Substitutions in a minibinder against a MarR family regulator

The target is a DNA-binding transcriptional regulator of the MarR family, from Rhodobacterales. The site is a helical surface on which nonpolar side chains lie among glutamines and acidic residues.

Target sequence: MPQTPEPFDLSSYIPYRLAVAAERTSAALARRYREEFGISVAEWRVLVHVSDAGAVSIRDIHQRVHLEKSKVSRAASRLEEAGYLIKEVNGQDRRLLALRLTDKGQDLMAQLLPIAQAFQTQLKQLLDSQLEAFDSALQVLMEDDL

Starting binder, 76 residues: GKLTQKEIVHNLLAASGYFLARGLKPREALESGAREVIAAEDNEETKLQVENTAQYYAKNFSDEGLIRRFRAAYNQ

Backbone model:
């Protein structure tokens, strides 16, 4: 005979709590960009990864940005249409096509990145004495083979 | 009061342009420009954003890219 399982408690369920915390922090950061610059979360993530890497292959950016591939592709296309990104062909191999920031994109990142850095400082201050433990817990969850 | 990020960028680049016009090299002009903007501010969040913005320009632009941007802002 199967045993009755223990009651499920969503409010203490770690995957649910992580999803809520991620949504709340992402939305708070997005509010800092939205009115002044009109940049979406997907566009922000593409810009950050391209900026951090200096140039990134189109294949690699899909793997690095933790969003659906269609959202990543549309965000990259919008950024290219707006003049913030350019596709560069590796003269001999189309699979090495890379995204790079234009001068306009570099100027946009000069606006956006300092805002993100200030938000990170505010989060560290909010977490205060809990910051080190929180970072360690995140690292465990991000690196384990779940 | 607190400056917007657009105001911070403009003020930083224009102040750096002032020092560039006085003969400082681009990196030194940026440092002096950042100090000048920070000295005029009493809002701690704004000071942090100026520092972060200056670090971004120093890391991500060549000397020629800095000169072009400093001159454009200073001549506004």
């Amino acid at each position: 005979m199967p045993q009755t399982p223990e009651p499920f408690d969503l409010s203490s369920y770690i995957p649910y709590r992580l999803a809520v915390a991620a949504e709340r922090t992402s939305a708070a950061l997005a509010r800092r960009y939205r009115e002044e610059f009109g940049i979406s979360v997907a566009e922000w993530r593409v810009l950050v990864h391209v900026s951090d890497a200096g140039a990134v292959s189109i294949r690699d950016i899909h793997q690095r940005v933790h969003l659906e591939k269609s959202k990543v592709s549309r965000a990259a296309s919008r950024l290219e249409e707006a003049g913030y990104l350019i596709k560069e062909v590796n003269g001999q191999d189309r699979r090495l096509l890379a995204l790079r920031l234009t001068d306009k994109g570099q100027d946009l990142m000069a606006q956006l990145l300092p805002i993100a850095q200030a938000f990170q400082t505010q989060l560290k201050q909010l977490l205060d004495s809990q910051l080190e433990a929180f970072d360690s817990a995140l690292q465990v969850l991000m690196e384990d083979d779940l | 009061g607190k400056l917007t990020q657009k105001e911070i960028v403009h003020n930083l680049l224009a102040a750096s342009g002032y020092f560039l016009a006085r003969g400082l090299k681009p990196r030194e002009a940026l440092e002096s420009g950042a100090r000048e903007v920070i000295a005029a501010e009493d809002n701690e969040e704004t000071k942090l954003q100026v520092e972060n913005t200056a670090q971004y320009y120093a890391k991500n632009f060549s000397d020629e890219g800095l000169i072009r941007r400093f001159r454009a802002a200073y001549n506004q």

All structures and binding outcomes here are computational predictions, not measurements.

At the start, the binder's helix 1 meets the target around E36, F37 and Q111, its helix 3 runs along target residues 106 to 122, and its helix 4 reaches target D103 and D107. Each round is compared with the parent, the best design up to that point. Residues belong to the binder unless assigned to the target.

1. Y56M+F61Q replaces two aromatic residues. Y56 hydrogen-bonds to target Q106 and rests on target M109, A110 and L113, while F61, in a loop, lies against target Q106. Under these substitutions, the interface is predicted to become weaker. The variant has no reliable bound arrangement. Lost ring surface may be responsible, but the two effects cannot be separated here.

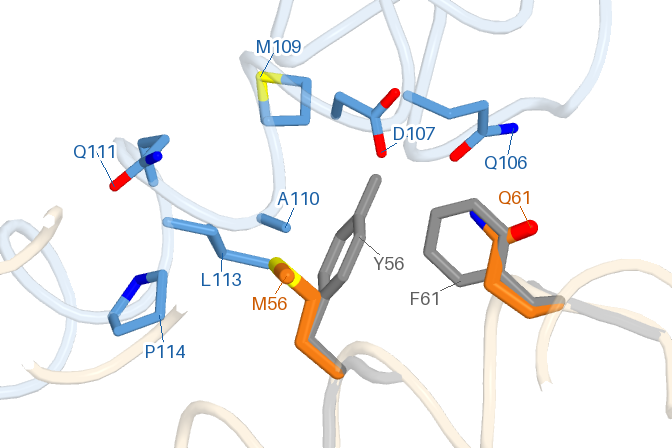
Y56M+F61Q laid onto the parent's pose near target Q106, M109, A110 and L113, with old side chains gray, new ones orange and target residues blue. Throughout, dashed lines are the polar contacts of just the one model drawn; only those that persist from model to model count as bonds in the text.

2. Y57D+R68S changes a helix 3 tyrosine that contacts target A110 and a helix 4 arginine that forms a salt bridge with target D103. The predicted effect on binding is unfavorable. The binder can no longer be placed with confidence. Both substitutions make it more negative near an acidic patch, and either could contribute.

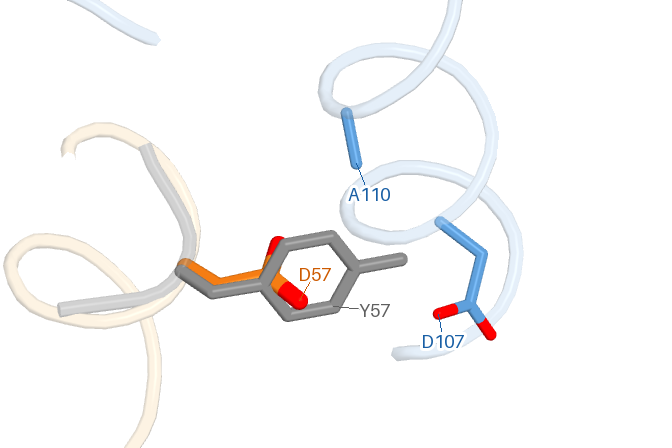
Y57D laid onto the parent's pose, with target D107 and A110.

3. R71E reverses the charge at a helix 4 position with no lasting target contact. It is expected to leave binding about as is. The glutamate also stays clear of the target, which probably explains the tolerance. The parent is kept.

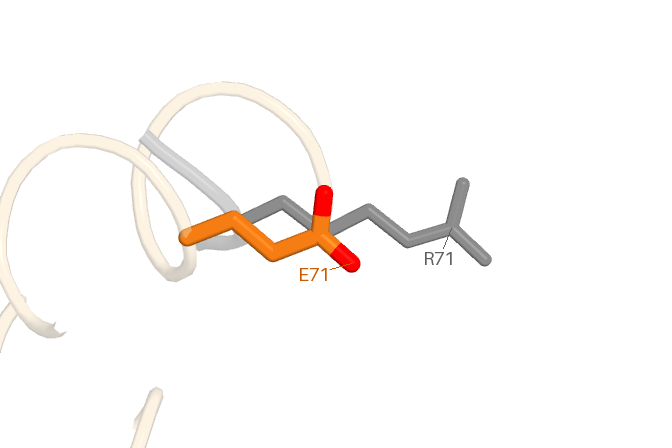
R71E, with no target residue close enough to draw.

4. G33A adds a methyl group in helix 2, where the glycine makes no steady contact with the target. The modelled interface becomes stronger, and the variant becomes the parent. A33 remains out of contact, although N52 gains a hydrogen bond to the backbone of target P114. Alanine favors helices more than glycine does, so it may act indirectly by steadying the binder's fold.

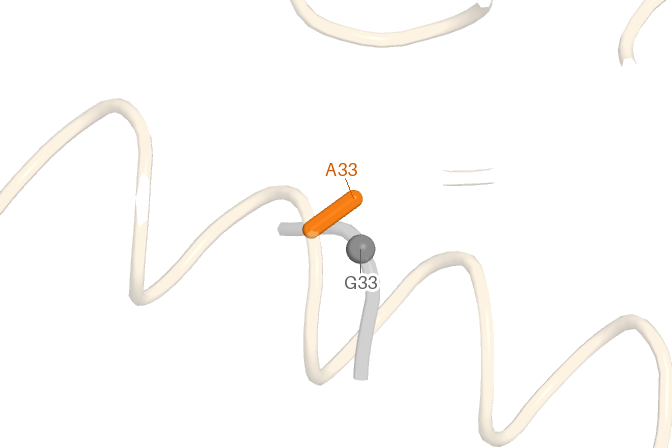
G33A, with no target residue within drawing range.

5. V9I enlarges a helix 1 valine that sits against target Q111. The computed call on binding is unfavorable. No dependable pose emerges, so contacts cannot explain the result. The space may simply be too tight for an extra carbon.

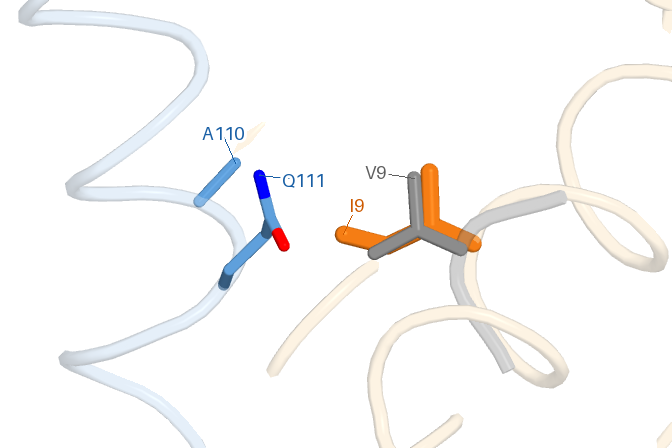
V9I beside target A110 and Q111.

6. F61Q, now on its own, removes the loop ring that lies against target Q106. It is expected to weaken binding greatly. The complex again lacks a trustworthy pose, suggesting that a flexible amide cannot replace the broad aromatic face. This substitution could account for round 1, leaving the effect of Y56M unknown.

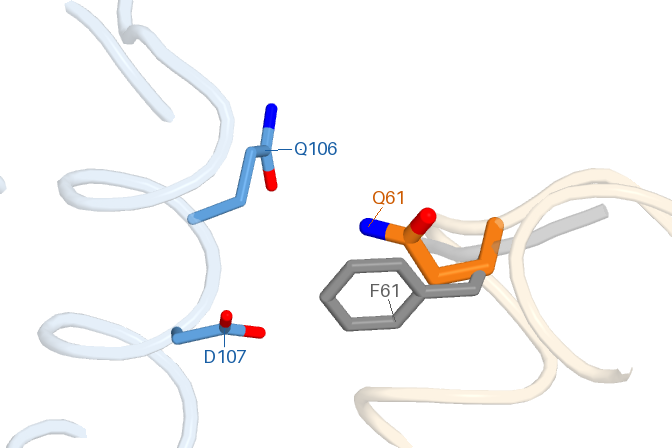
F61Q near target Q106 and D107.

7. N52F replaces a helix 3 asparagine that touches target P114 and Q117 and hydrogen-bonds to the backbone of the former. The interface is predicted to become much stronger, and the substitution is carried forward. F52 covers target P114, Q117 and A118, and burying this largely nonpolar patch probably outweighs the lost hydrogen bond. Elsewhere, T4 gains contact with target E36, L48 with target A118 and R69 with target D103, while E45 loses its hydrogen bond to target Q122.

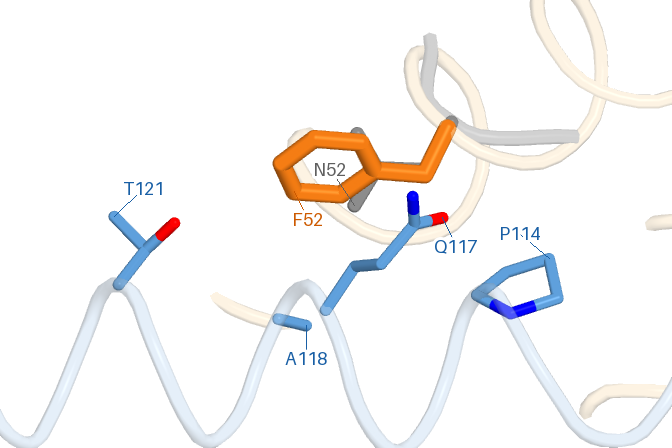
N52F with target P114, Q117, A118 and T121.

8. L48Y alters a helix 3 leucine nestled against target A118 and T121. The predicted effect on binding is strongly unfavorable. Y48 still meets target T121 and hydrogen-bonds to target Q125, but leaves target A118. T4 and E45 also lose packing against target E36 and Q122, respectively. The long, rigid ring may fit poorly enough to shift the binder.

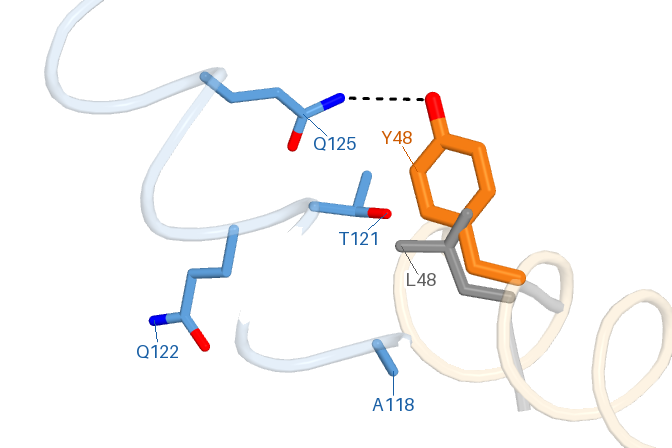
L48Y with target A118, T121, Q122 and Q125.

9. F61A+R69E removes both the ring against target Q106 and a helix 4 arginine that bridges target D103 and D107. The pair is expected to weaken binding severely. Neither new residue holds a target contact, and T4, Q5 and K6 lose interactions as well. Lost packing and a carboxylate facing an acidic patch are both plausible causes.

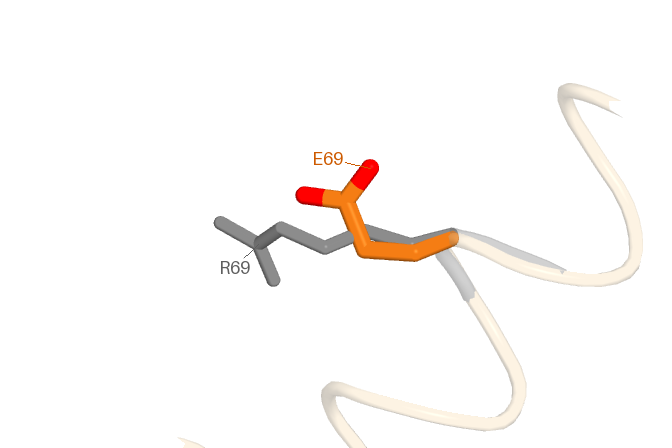
R69E, with the old binder laid onto the new pose and no target residue near enough to draw.

10. N60D places a charge on a helix 3 residue that only grazes target Q106. The modelled interface becomes neither stronger nor weaker to any clear degree, and the parent stands. D60 brushes target A110, while Y56 trades its hydrogen bond to target Q106 for one to target Q117. The position seems peripheral, with nearby rearrangements roughly cancelling.

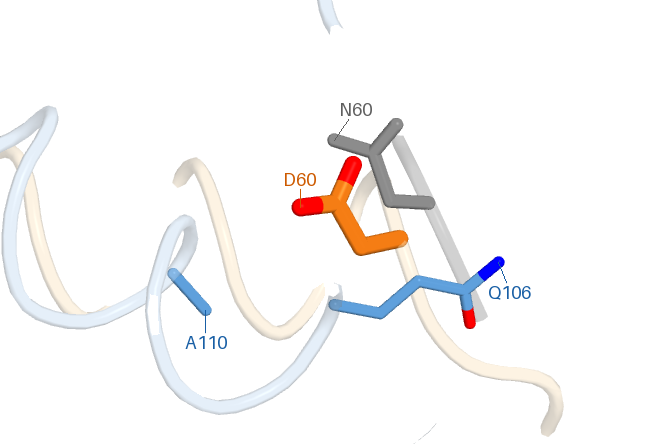
N60D near target Q106 and A110.

11. Y57I exchanges the ring resting on target A110 for a branched aliphatic side chain. The computed effect on binding is unfavorable. I57 hardly reaches target A110, and R69 loses its bridge to target D103. With the aspartate of round 2, this suggests that the position needs the reach of a ring, beyond nonpolar character alone.

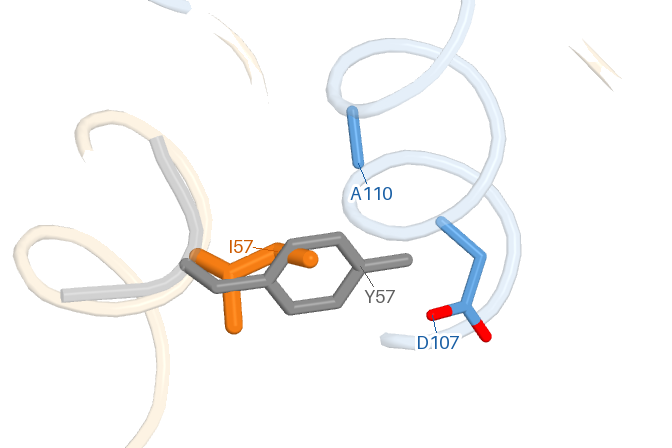
Y57I near target D107 and A110.

12. L48K puts a flexible, charged side chain in place of the leucine on target A118 and T121. It is expected to weaken binding. K48 only skims target T121, and a new contact between Q49 and target A118 evidently does not compensate. As with tyrosine, the likely cost is the loss of leucine's compact nonpolar fit.

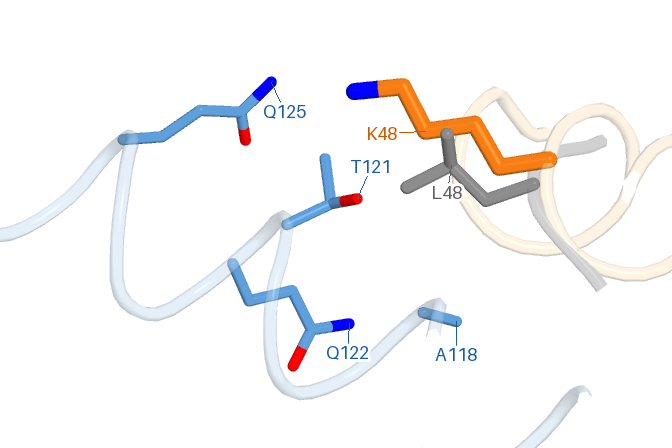
L48K with target A118, T121, Q122 and Q125.

13. F52Y+R69L changes the ring on target P114, Q117 and A118 and the arginine paired with target D103 and D107. The interface is predicted to become much weaker. Y52 keeps the ring's contacts and adds a hydrogen bond to target T121, whereas L69 makes no steady contact, and Q5, K6 and V9 lose interactions. The missing salt bridges are the likelier cause, though this round cannot establish that.

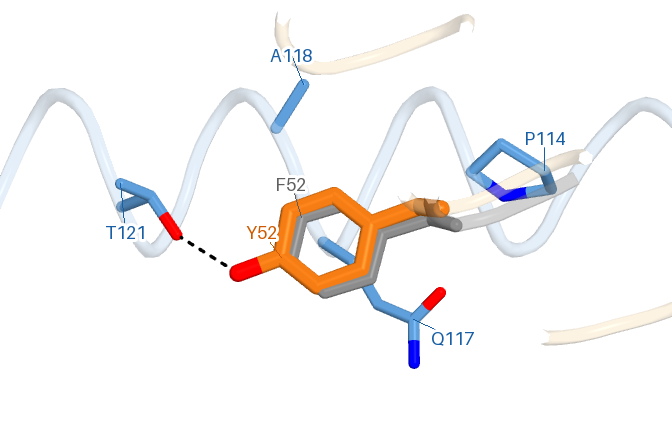
F52Y with target P114, Q117, A118 and T121.

14. R69I changes only the arginine that bridges target D103 and D107. The predicted call on binding is unfavorable. I69 does not engage the target, F61 slips off target Q106, and Q5 loses its hydrogen bond to the backbone of target A110. An uncharged side chain cannot pair with the aspartates, which apparently help seat the whole binder.

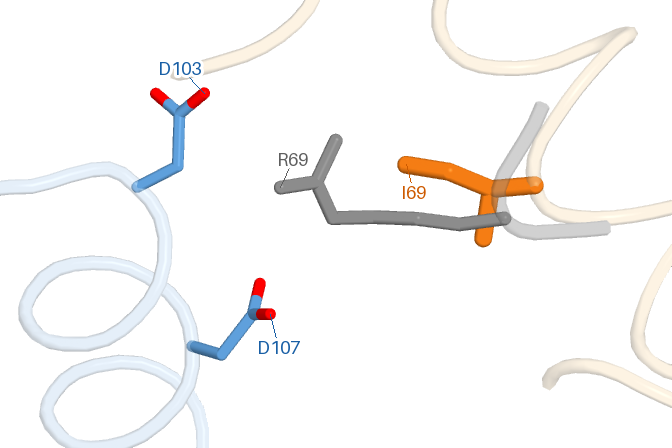
R69I with target D103 and D107.

15. K6A+F52Y alters the ring on target P114, Q117 and A118 together with a helix 1 lysine that lies against target E36 and F37 and hydrogen-bonds to the former. The pair is expected to weaken binding. A6 makes backbone hydrogen bonds to target E36 and Q111 but loses the packing, while Y52 keeps its contacts and again reaches target T121. The shortened side chain at position 6 is the more probable liability.

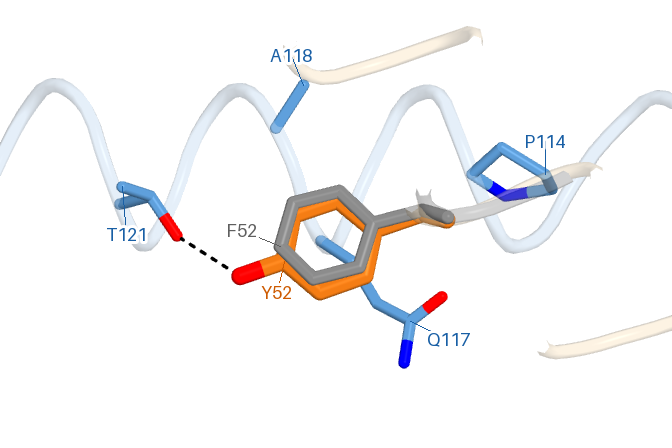
F52Y, from the double substitution, with target P114, Q117, A118 and T121.

16. R69W puts a bulky aromatic group in place of the arginine paired with target D103 and D107. The modelled interface becomes weaker. W69 makes only glancing contact with target D107, and T4, Q5 and K6 lose interactions. Size apparently cannot stand in for positive charge.

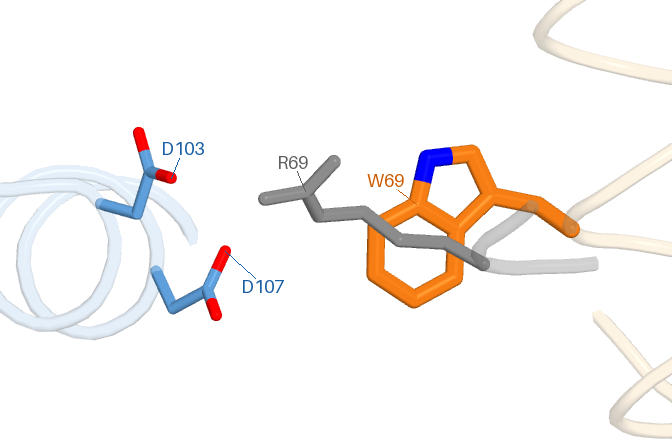
R69W with target D103 and D107.

17. R69A trims the same bridging arginine to a methyl group. The computed effect on binding is unfavorable. A69 has no stable target contact, and Y56 and N60 readjust around target Q106. Since small, branched and aromatic replacements all fare worse, lost charge pairing is a better explanation than crowding.

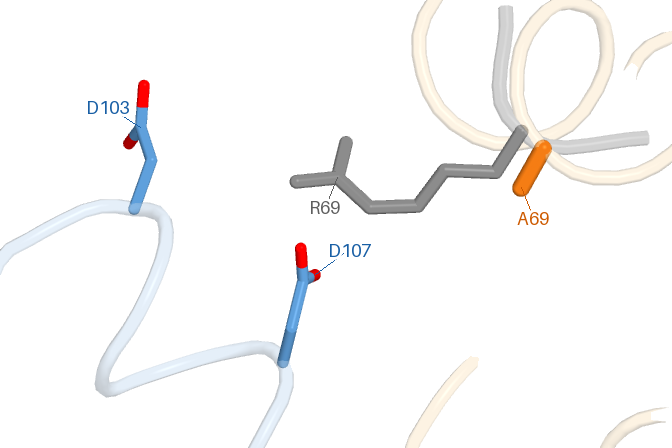
R69A with target D103 and D107.

18. F52Y alone adds a hydroxyl to the ring covering target P114, Q117 and A118. It is expected to leave binding essentially as is, so F52 stays. Y52 preserves the packing and hydrogen-bonds to target T121, perhaps gaining no more than it costs to strip water from the hydroxyl. This points to R69L and K6A as the main sources of the predicted losses in rounds 13 and 15.

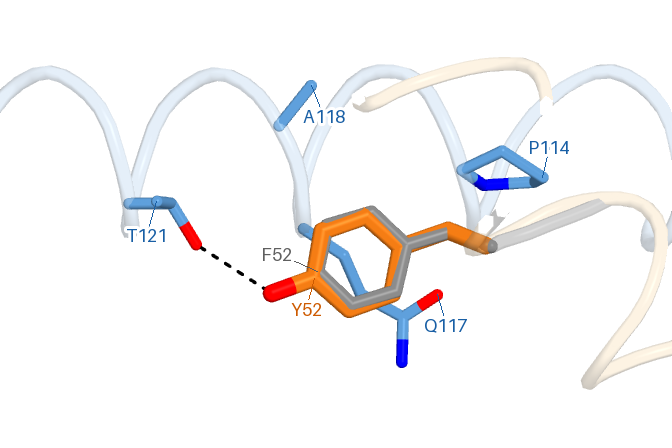
F52Y alone, with target P114, Q117, A118 and T121.

19. Q49L+F61Y changes a helix 3 glutamine in marginal contact with target P114, I115 and A118, and the loop ring against target Q106. The interface is predicted to become stronger, and both substitutions are kept. L49 settles onto all three nonpolar residues. Y61 retains its packing and hydrogen-bonds to target D107 and the backbone of target Q106. L48 loses contact with target A118, and R68 its bridge to target D103. Better burial and added hydrogen bonds may both help, but neither substitution is tested alone.

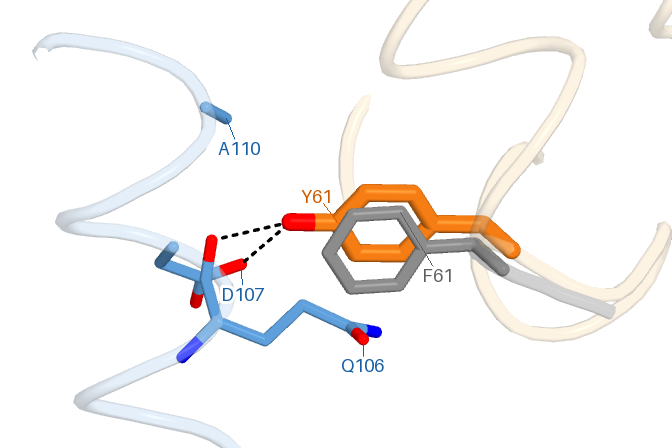
F61Y with target Q106, D107 and A110.

The best design overall is that of round 19, which carries G33A+Q49L+N52F+F61Y. It has a confidently modelled interface and is predicted to bind far better than the starting design.

Final sequence: GKLTQKEIVHNLLAASGYFLARGLKPREALESAAREVIAAEDNEETKLLVEFTAQYYAKNYSDEGLIRRFRAAYNQ

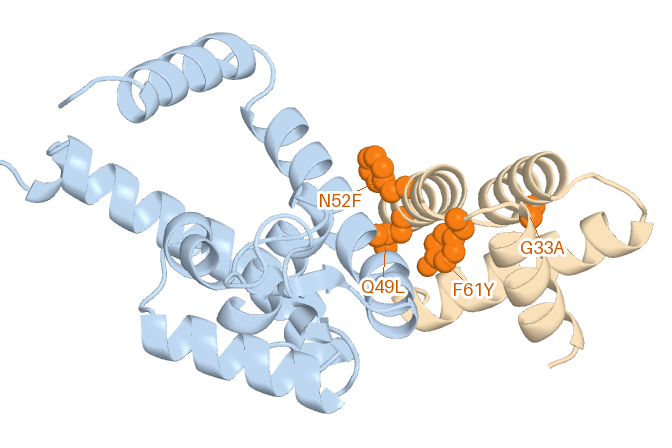
The whole final complex, with the target pale blue, the binder pale orange and side chains that differ from the start as orange spheres.

The predictions favor a binder that covers the target's P114, I115 and A118 patch with nonpolar side chains: phenylalanine or tyrosine at position 52 and, on joint evidence with F61Y, leucine at 49. Beside them, leucine at 48 suits target T121. Around target Q106 and A110, they favor aromatic rings at 57 and 61, with tyrosine at 61 also able to reach target D107. Y56 covers target M109 and L113, though its importance is not isolated.

At the ends of the interface, the predictions favor arginine at 69 for the target's acidic patch, valine at 9 against target Q111, and probably lysine at 6 against target E36 and F37. T4 and Q5 add untested contacts there. Away from the target, alanine is preferred to glycine at 33, and positions 60 and 71 tolerate an acidic residue.

The changes they disfavor are removing the charge at 69, losing the ring at 57 or 61, enlarging position 9 to isoleucine, and placing tyrosine or lysine at 48. A new hydrogen bond alone is no assurance of better predicted binding, especially when it comes at the expense of packing.